Engineer: An arginine on a helix, with small hydrophobic residues nearby, marks this site on a YciI-like protein from Salegentibacter. The binder is a nanobody, numbered sequentially along its chain.

The target is MNYFILKYSLIPTYMEERGKYRDEHLKLAKDYAERGLLVIGGALADPADEAILVFKTESEKEVAEFARKDPYVQNGLIAKTEIRKWNVVIGNCFEG

The starting binder is EVQLVESGGGLVQAGGSLRLSCVASGITIGNHLMAWYRQPPGNERDWVATILRDEVDYADSVKGRFTVSRDNAKNTLYLQMNSLEPEDTATYYCWDFRDNIWGQGTLVTVSS

Modelled complex:
Amino acid sequence: MNYFILKYSLIPTYMEERGKYRDEHLKLAKDYAERGLLVIGGALADPADEAILVFKTESEKEVAEFARKDPYVQNGLIAKTEIRKWNVVIGNCFEG
Amino acid sequence: EVQLVESGGGLVQAGGSLRLSCVASGITIGNHLMAWYRQPPGNERDWVATILRDEVDYADSVKGRFTVSRDNAKNTLYLQMNSLEPEDTATYYCWDFRDNIWGQGTLVTVSS
């Protein structure tokens, strides 16, 4: 198991447009969280111009699949999508 | 100006092969998360394959018949399609997830 960061750059109108897709997005995210694959995720605040999702998966393939299935990505709410492996060293939340 | 331009589509008989190209300009596609999608006539776009760095994932319907590759020297993503079936008839699109850019598509028609 490895840690990965999925980073979304959000379009300027993200907060106004997300409502139509938010239920499907949260359902996908909850499914990955319940399976132990999505550790923590959320949008930055003031402004909400990026979202960061941390995954614990065997490979970046599972993270790419999440992004592909994400209604936010499919419907143009995400201006840029990046996936990087993260060498986690310190923290209280990742015991495992 | 950032563009993805697909080419290589055409008419082919069942059992035949085609290679599609997606040439990028205005960006370097390098290790970008990218995909091939297809839209059969009168239907929604269906996922075909995704590439991230060197790792490729395929839809079950094309696995074993289609191969994605990337040539960074030519800034080009390829889709090699073998053992084509009439059900593969569609407009094929490449999509750069990293920068959220779609190509305009290339039509593939597979006749029986």

What holds them together?

Analyst: Every structure and binding effect here is inferred by computation, not observed. The binder's framework Trp47 and CDR3 Phe97 lie against that arginine, the target's Arg68. CDR2 faces the target's Glu60 and Lys61, while CDR3 reaches its strand around Thr81. Each step is compared with the parent sequence, the leading design at that point.

Engineer: Suppose someone swaps in p.Glu55Tyr/p.Asp57Glu/p.Asp99Trp. Is that a predicted upgrade for binding?

Analyst: No, a large downgrade, with no reliable placement on the target. In the parent, Glu55 and Asp57 touch target Lys61, Asp57 through a salt bridge, and Asp99 pairs with target Lys80. Disturbing both lysine contacts may be costly, but the mutations can't be separated.

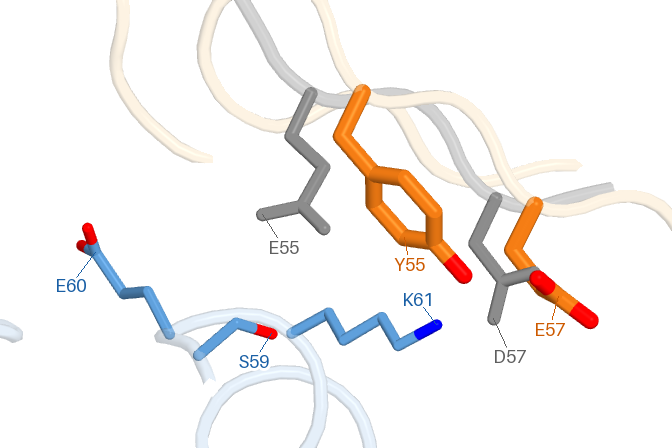
Binder p.Glu55Tyr/p.Asp57Glu near target Glu60 and Lys61, with old side chains gray, new ones orange and target residues blue. Dashes in these pictures mark polar contacts in a single prediction; the description keeps to bonds found in a majority of the models.

Engineer: Does p.Leu52Lys/p.Phe97Ile make this a better binder in the predictions?

Analyst: No, a far worse one, without a dependable pose. The parent's Leu52 rests against target Glu60 and Ile83, and its Phe97 covers target Arg68 and Val73. Putting a charge beside isoleucine or removing the flat ring could each be responsible.

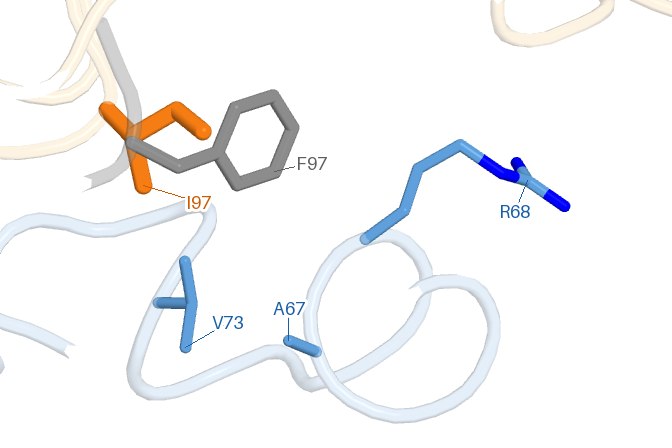
Binder p.Phe97Ile with target Ala67, Arg68 and Val73.

Engineer: With p.Arg98His, is predicted binding stronger or weaker?

Analyst: Stronger, so this becomes the parent. The binder's Arg98 forms a salt bridge with target Glu82 but sits near the like charge of target Lys80. Histidine probably relieves that repulsion, while hydrogen bonding to Glu82 and keeping the backbone bond to target Thr81. The binder's Tyr37 and Trp95 also gain contact with target Gln74.

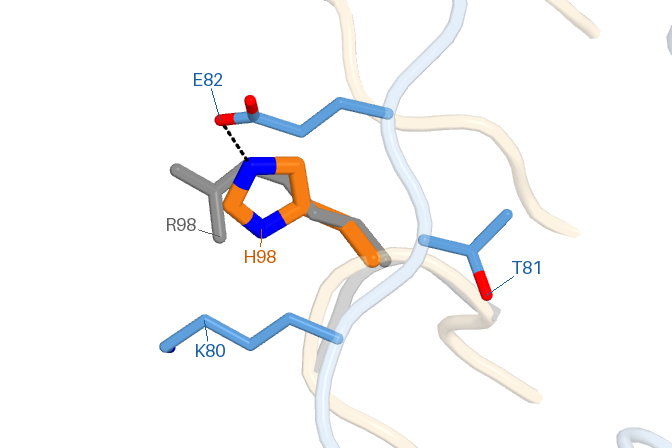
Binder p.Arg98His with target Lys80, Thr81 and Glu82.

Engineer: Tell me whether p.Thr50Arg/p.Trp95Phe improves predicted affinity.

Analyst: No, it drops sharply, and no trustworthy complex emerges. The parent's Thr50 grazes target Arg68, so arginine there might repel it. Phenylalanine may also fall short of target Val73 and Gln74, which the larger Trp95 reaches.

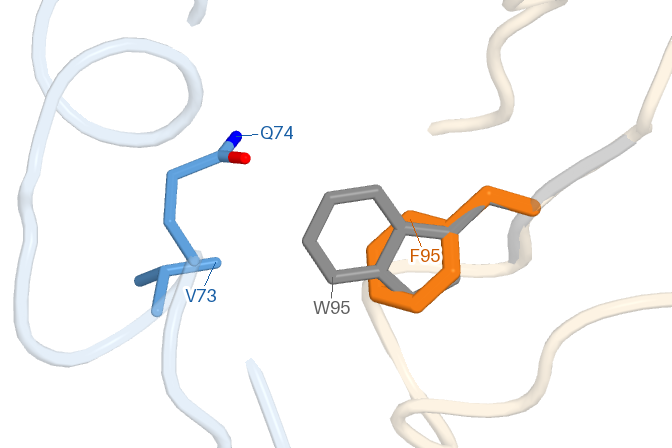
Binder p.Trp95Phe, overlaid on the parent's pose, with target Val73 and Gln74.

Engineer: Suppose we take p.Thr50Ala/p.His98Arg/p.Asp99Tyr. Is that an expected upgrade?

Analyst: No, a steep downgrade, leaving the pose uncertain. It trims the binder's Thr50 beside target Arg68, restores the less favored Arg98, and removes Asp99's salt bridge to target Lys80. Plausibly, arginine now faces that lysine with no acidic neighbor on the binder to offset it.

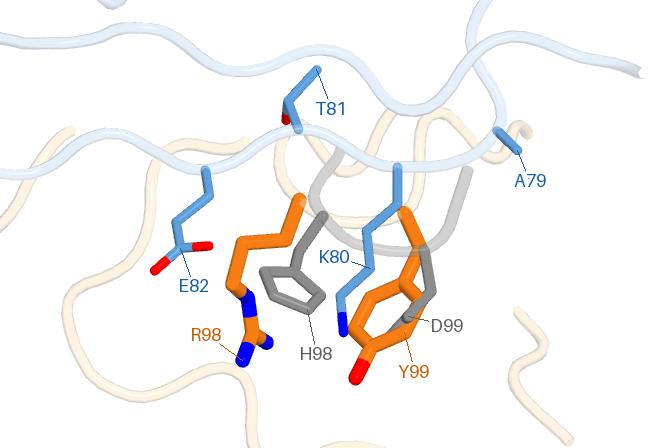
Binder p.His98Arg/p.Asp99Tyr along target Ala79 to Glu82.

Engineer: Does p.Leu52Ile/p.Val56Gln give a better predicted binder?

Analyst: Yes, it does, and both mutations carry forward. Their own contacts explain little: binder residue 52 still meets target Glu60 and Ile83, and 56 still skims target Lys61. The loop may settle differently, since the binder's Glu55 now bonds to the backbone of target Glu60 and its Leu33 reaches target Ala64. The Gln74 contacts and His98's hydrogen bond to target Glu82 disappear.

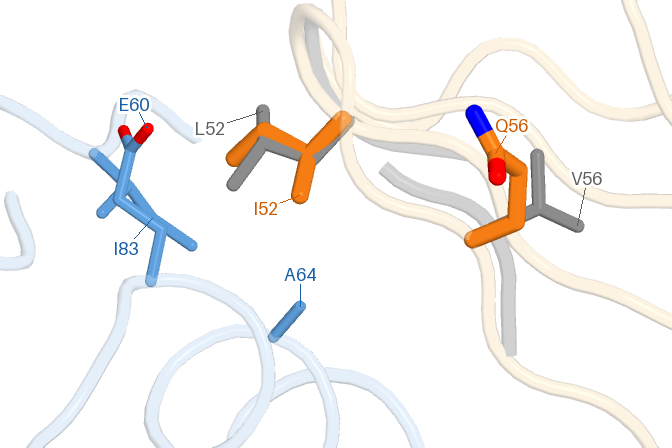
Binder p.Leu52Ile/p.Val56Gln with target Glu60, Ala64 and Ile83.

Engineer: With p.Thr50Val/p.Asp57Ser, is modelled binding stronger or weaker?

Analyst: Much weaker, with no convincing arrangement. Valine removes the hydroxyl of the binder's Thr50, near target Ala64 and Arg68, and serine removes Asp57's negative charge beside target Lys61. Either loss could matter.

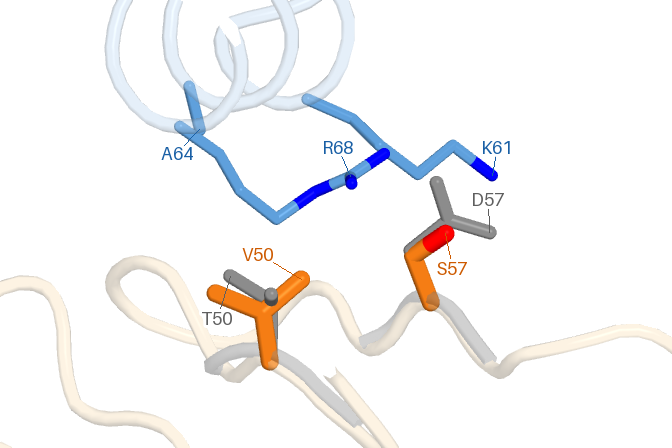
Binder p.Thr50Val/p.Asp57Ser, overlaid on the parent's pose, with target Lys61, Ala64 and Arg68.

Engineer: Does predicted affinity improve with p.Phe97His?

Analyst: No, it is about steady, so the parent stays. The binder's Phe97 touches target Arg68 and Val73. Histidine keeps Val73 and exchanges Arg68 for target Ala67 and Thr81, apparently an even trade for a smaller, more polar ring.

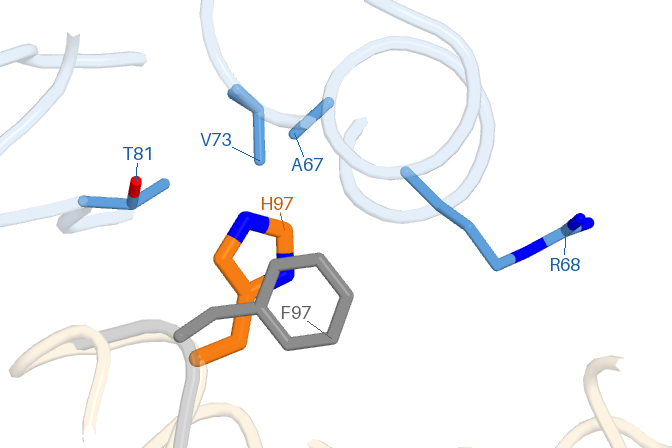
Binder p.Phe97His with target Ala67, Arg68, Val73 and Thr81.

Engineer: Suppose someone swaps in p.Ile52Met/p.Phe97His/p.His98Thr. Is that a predicted upgrade?

Analyst: Yes, an upgrade, and the new parent. The binder's flexible Met52 leaves target Ile83 to lie along the helix at Glu60, Lys61 and Ala64. Its His97 touches target Ala67, Arg68, Val73 and Thr81. Its Thr98 gives up target Glu82 but adds a second hydrogen bond to Thr81's backbone. These gains seem to outweigh binder Arg53 losing its bonds to target Glu60 and Ile83 and nearing target Arg84. His97 alone makes little difference, so the benefit probably involves the other mutations.

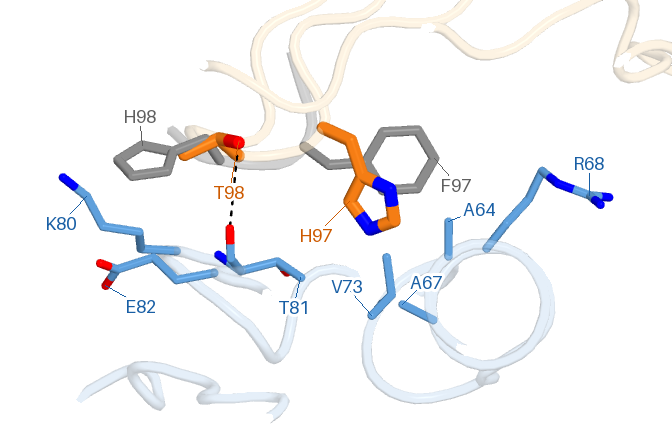
Binder p.Phe97His/p.His98Thr with target Ala67, Arg68, Val73 and Thr81.

Engineer: Does p.Asp99Ile make a better binder, as modelled?

Analyst: No, it's much the same, and isn't kept. The salt bridge to target Lys80 goes, and isoleucine only brushes target Ala79. The binder's Thr98 now leans on Lys80, perhaps compensating, so that bridge looks dispensable here.

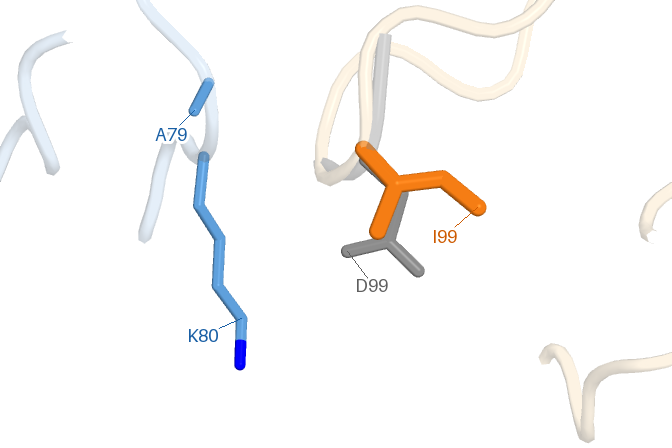
Binder p.Asp99Ile with target Ala79 and Lys80.

Engineer: With p.Met52Phe, is predicted binding stronger or weaker?

Analyst: Far weaker. Phenylalanine keeps target Glu60 but trades Lys61 and Ala64 for Ile83. The binder's Glu55 and Thr98 each lose a hydrogen bond to target backbone, and its Tyr37 leaves target Arg68, although Arg53 regains its salt bridge. Leucine and isoleucine touch the same target pair in earlier parents, so I suspect the ring's rigid bulk shifts the binder.

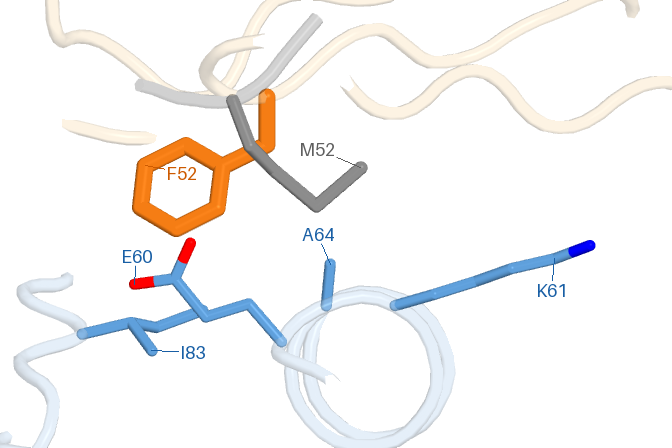
Binder p.Met52Phe with target Glu60, Lys61, Ala64 and Ile83.

Engineer: Tell me whether p.Leu33Phe/p.Thr98Ser/p.Asp99Tyr improves computed affinity.

Analyst: No, it falls a long way. Where the binder's Leu33 makes only glancing contact, phenylalanine presses against target Ala64, Ala67, Thr81 and Ile83. It may crowd the binder's His97, which loses target Ala67 and Val73. Ser98 also drops the extra bond to target Thr81, and Tyr99 touches target Lys80 without a salt bridge.

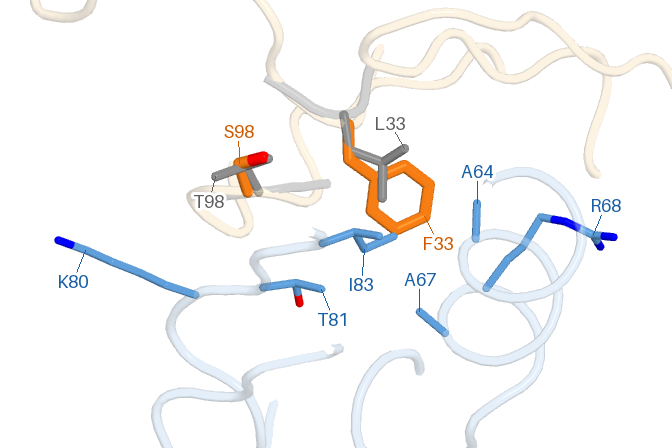
Binder p.Leu33Phe/p.Thr98Ser with target Ala64, Ala67, Thr81 and Ile83.

Engineer: Suppose we choose p.His97Tyr/p.Asn100Val. Is that an expected upgrade?

Analyst: No, a downgrade. The binder's Tyr97 keeps target Arg68 and Val73, loses Ala67, and takes over Thr98's backbone pairing with target Thr81. Val100 sits more firmly against target Ala79 than asparagine does, but the binder's Trp95 and Tyr37 lose their contacts. The larger ring may be displacing CDR3, though it isn't isolated here.

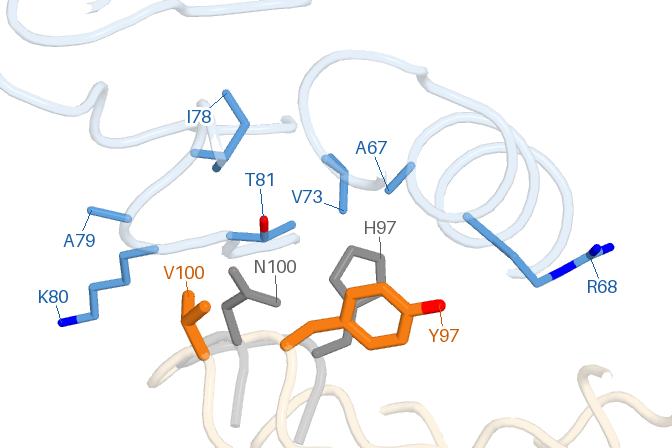
Binder p.His97Tyr/p.Asn100Val with target Arg68, Val73, Ala79 and Thr81.

Engineer: Does p.Arg53Tyr/p.His97Ile yield a better predicted binder?

Analyst: No, a worse one. The binder's Tyr53 removes a positive charge near target Arg84 and rests against target Glu60. But Ile97 retains only Arg68 from histidine's target contacts, and the binder's Met52 and Glu55 leave target Lys61. Those losses probably outweigh any electrostatic relief.

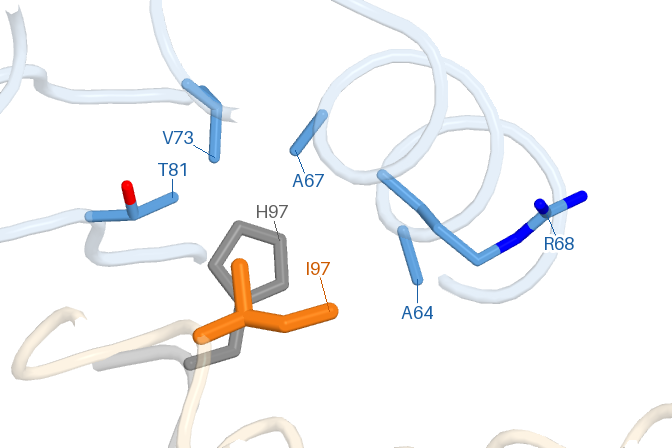
Binder p.His97Ile with target Ala67, Arg68, Val73 and Thr81.

Engineer: With p.Asp57Gly, is modelled binding stronger or weaker?

Analyst: Weaker. The binder's Asp57 lies against target Lys61, whereas glycine makes no lasting contact. A new backbone bond from binder Gln56 to that lysine doesn't make up for it. Losing the acidic side chain, or loosening the loop, could explain the cost.

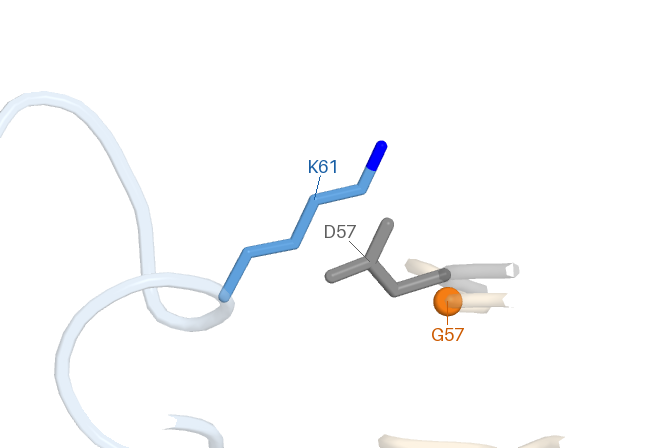
Binder p.Asp57Gly with target Lys61.

Engineer: Does predicted affinity improve with p.Gln56Tyr/p.Asp57Trp/p.Trp95Val?

Analyst: No, it drops substantially. The binder's Trp57 extends beyond target Lys61 to Ala64 and Glu65, hydrogen bonding to the latter. However, Tyr56 loses glutamine's light touch on Lys61, Val95 no longer reaches target Val73, and Tyr37 leaves target Arg68. Extra contact in CDR2 seems unable to offset losses elsewhere.

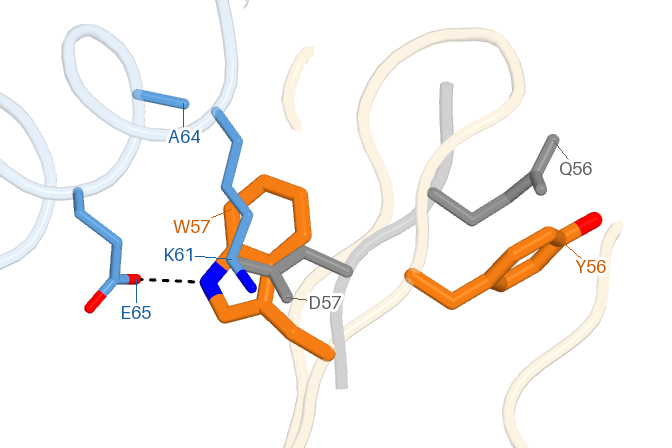
Binder p.Gln56Tyr/p.Asp57Trp with target Lys61, Ala64 and Glu65.

Engineer: Suppose someone swaps in p.Met52Leu/p.Thr98Trp/p.Asp99Lys. Is that a predicted upgrade?

Analyst: No, a major downgrade, with no credible docking. The binder loses the methionine along the target helix and the threonine hydroxyl beside target Thr81. Lys99 also puts a positive charge where aspartate pairs with target Lys80. Repulsion and tryptophan's bulk are both plausible causes.

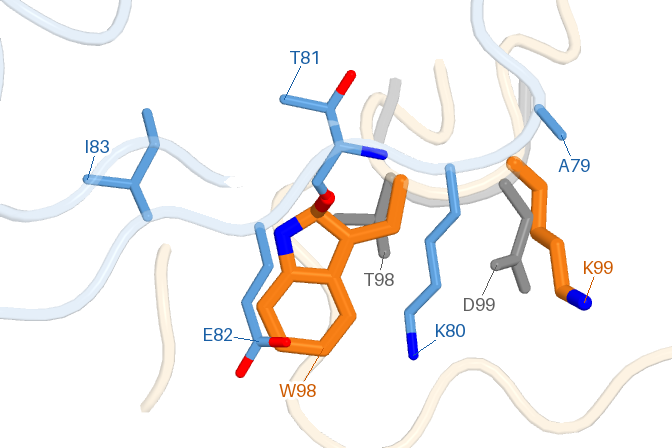
Binder p.Thr98Trp/p.Asp99Lys along target Ala79 to Ile83.

Engineer: Does p.Asp57Glu/p.Asp99Asn make a better binder in the predictions?

Analyst: No, a worse one. The binder's Glu57 keeps aspartate's charge but only grazes target Lys61 and Arg68, and its Tyr37 loses Arg68. Asn99 gives up the salt bridge to target Lys80. Since isoleucine is tolerated at 99, the longer side chain at 57 is the likelier cause, though that remains an inference.

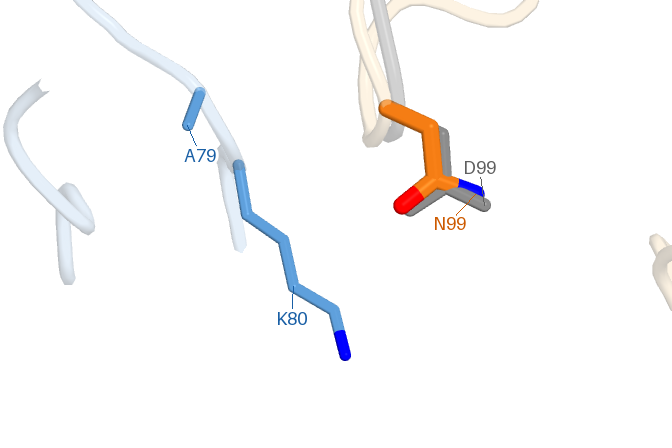
Binder p.Asp99Asn with target Ala79 and Lys80.

Engineer: Which design comes out best overall?

Analyst: The one carrying p.Leu52Met/p.Val56Gln/p.Phe97His/p.Arg98Thr relative to the start. It is predicted to bind far better, with a confidently modelled interface.

Its sequence is EVQLVESGGGLVQAGGSLRLSCVASGITIGNHLMAWYRQPPGNERDWVATIMRDEQDYADSVKGRFTVSRDNAKNTLYLQMNSLEPEDTATYYCWDHTDNIWGQGTLVTVSS

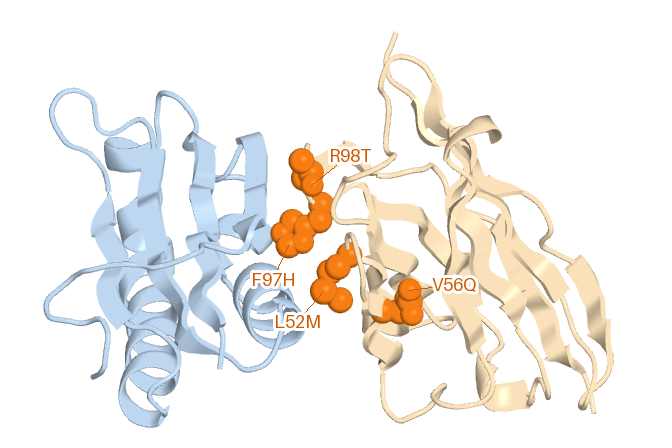
The final complex, target pale blue and binder pale orange, with side chains that differ from the start as orange spheres.

Engineer: What does this target want from a binder?

Analyst: The predictions favor aromatic cover around the target's Arg68 and Val73, from the binder's Tyr37, Trp47, Trp95 and a compact ring at 97, histidine or phenylalanine. Along target Glu60, Lys61 and Ala64, they favor a non-aromatic hydrophobic side chain at binder 52, methionine in the best design, with Glu55 bonding to the target backbone and a short aspartate at 57. At target Thr81 they favor backbone pairing from an uncharged residue at binder 98, with threonine adding a further hydrogen bond. Binder 99 can give up its salt bridge, at least for isoleucine.

They disfavor phenylalanine at binder 52, glycine at 57 and arginine at 98. On weaker evidence, from combined mutations only, they also argue against replacing the binder's Thr50, shrinking its Trp95, enlarging its Leu33, removing the ring at 97, or pointing a lysine toward the target's Lys80.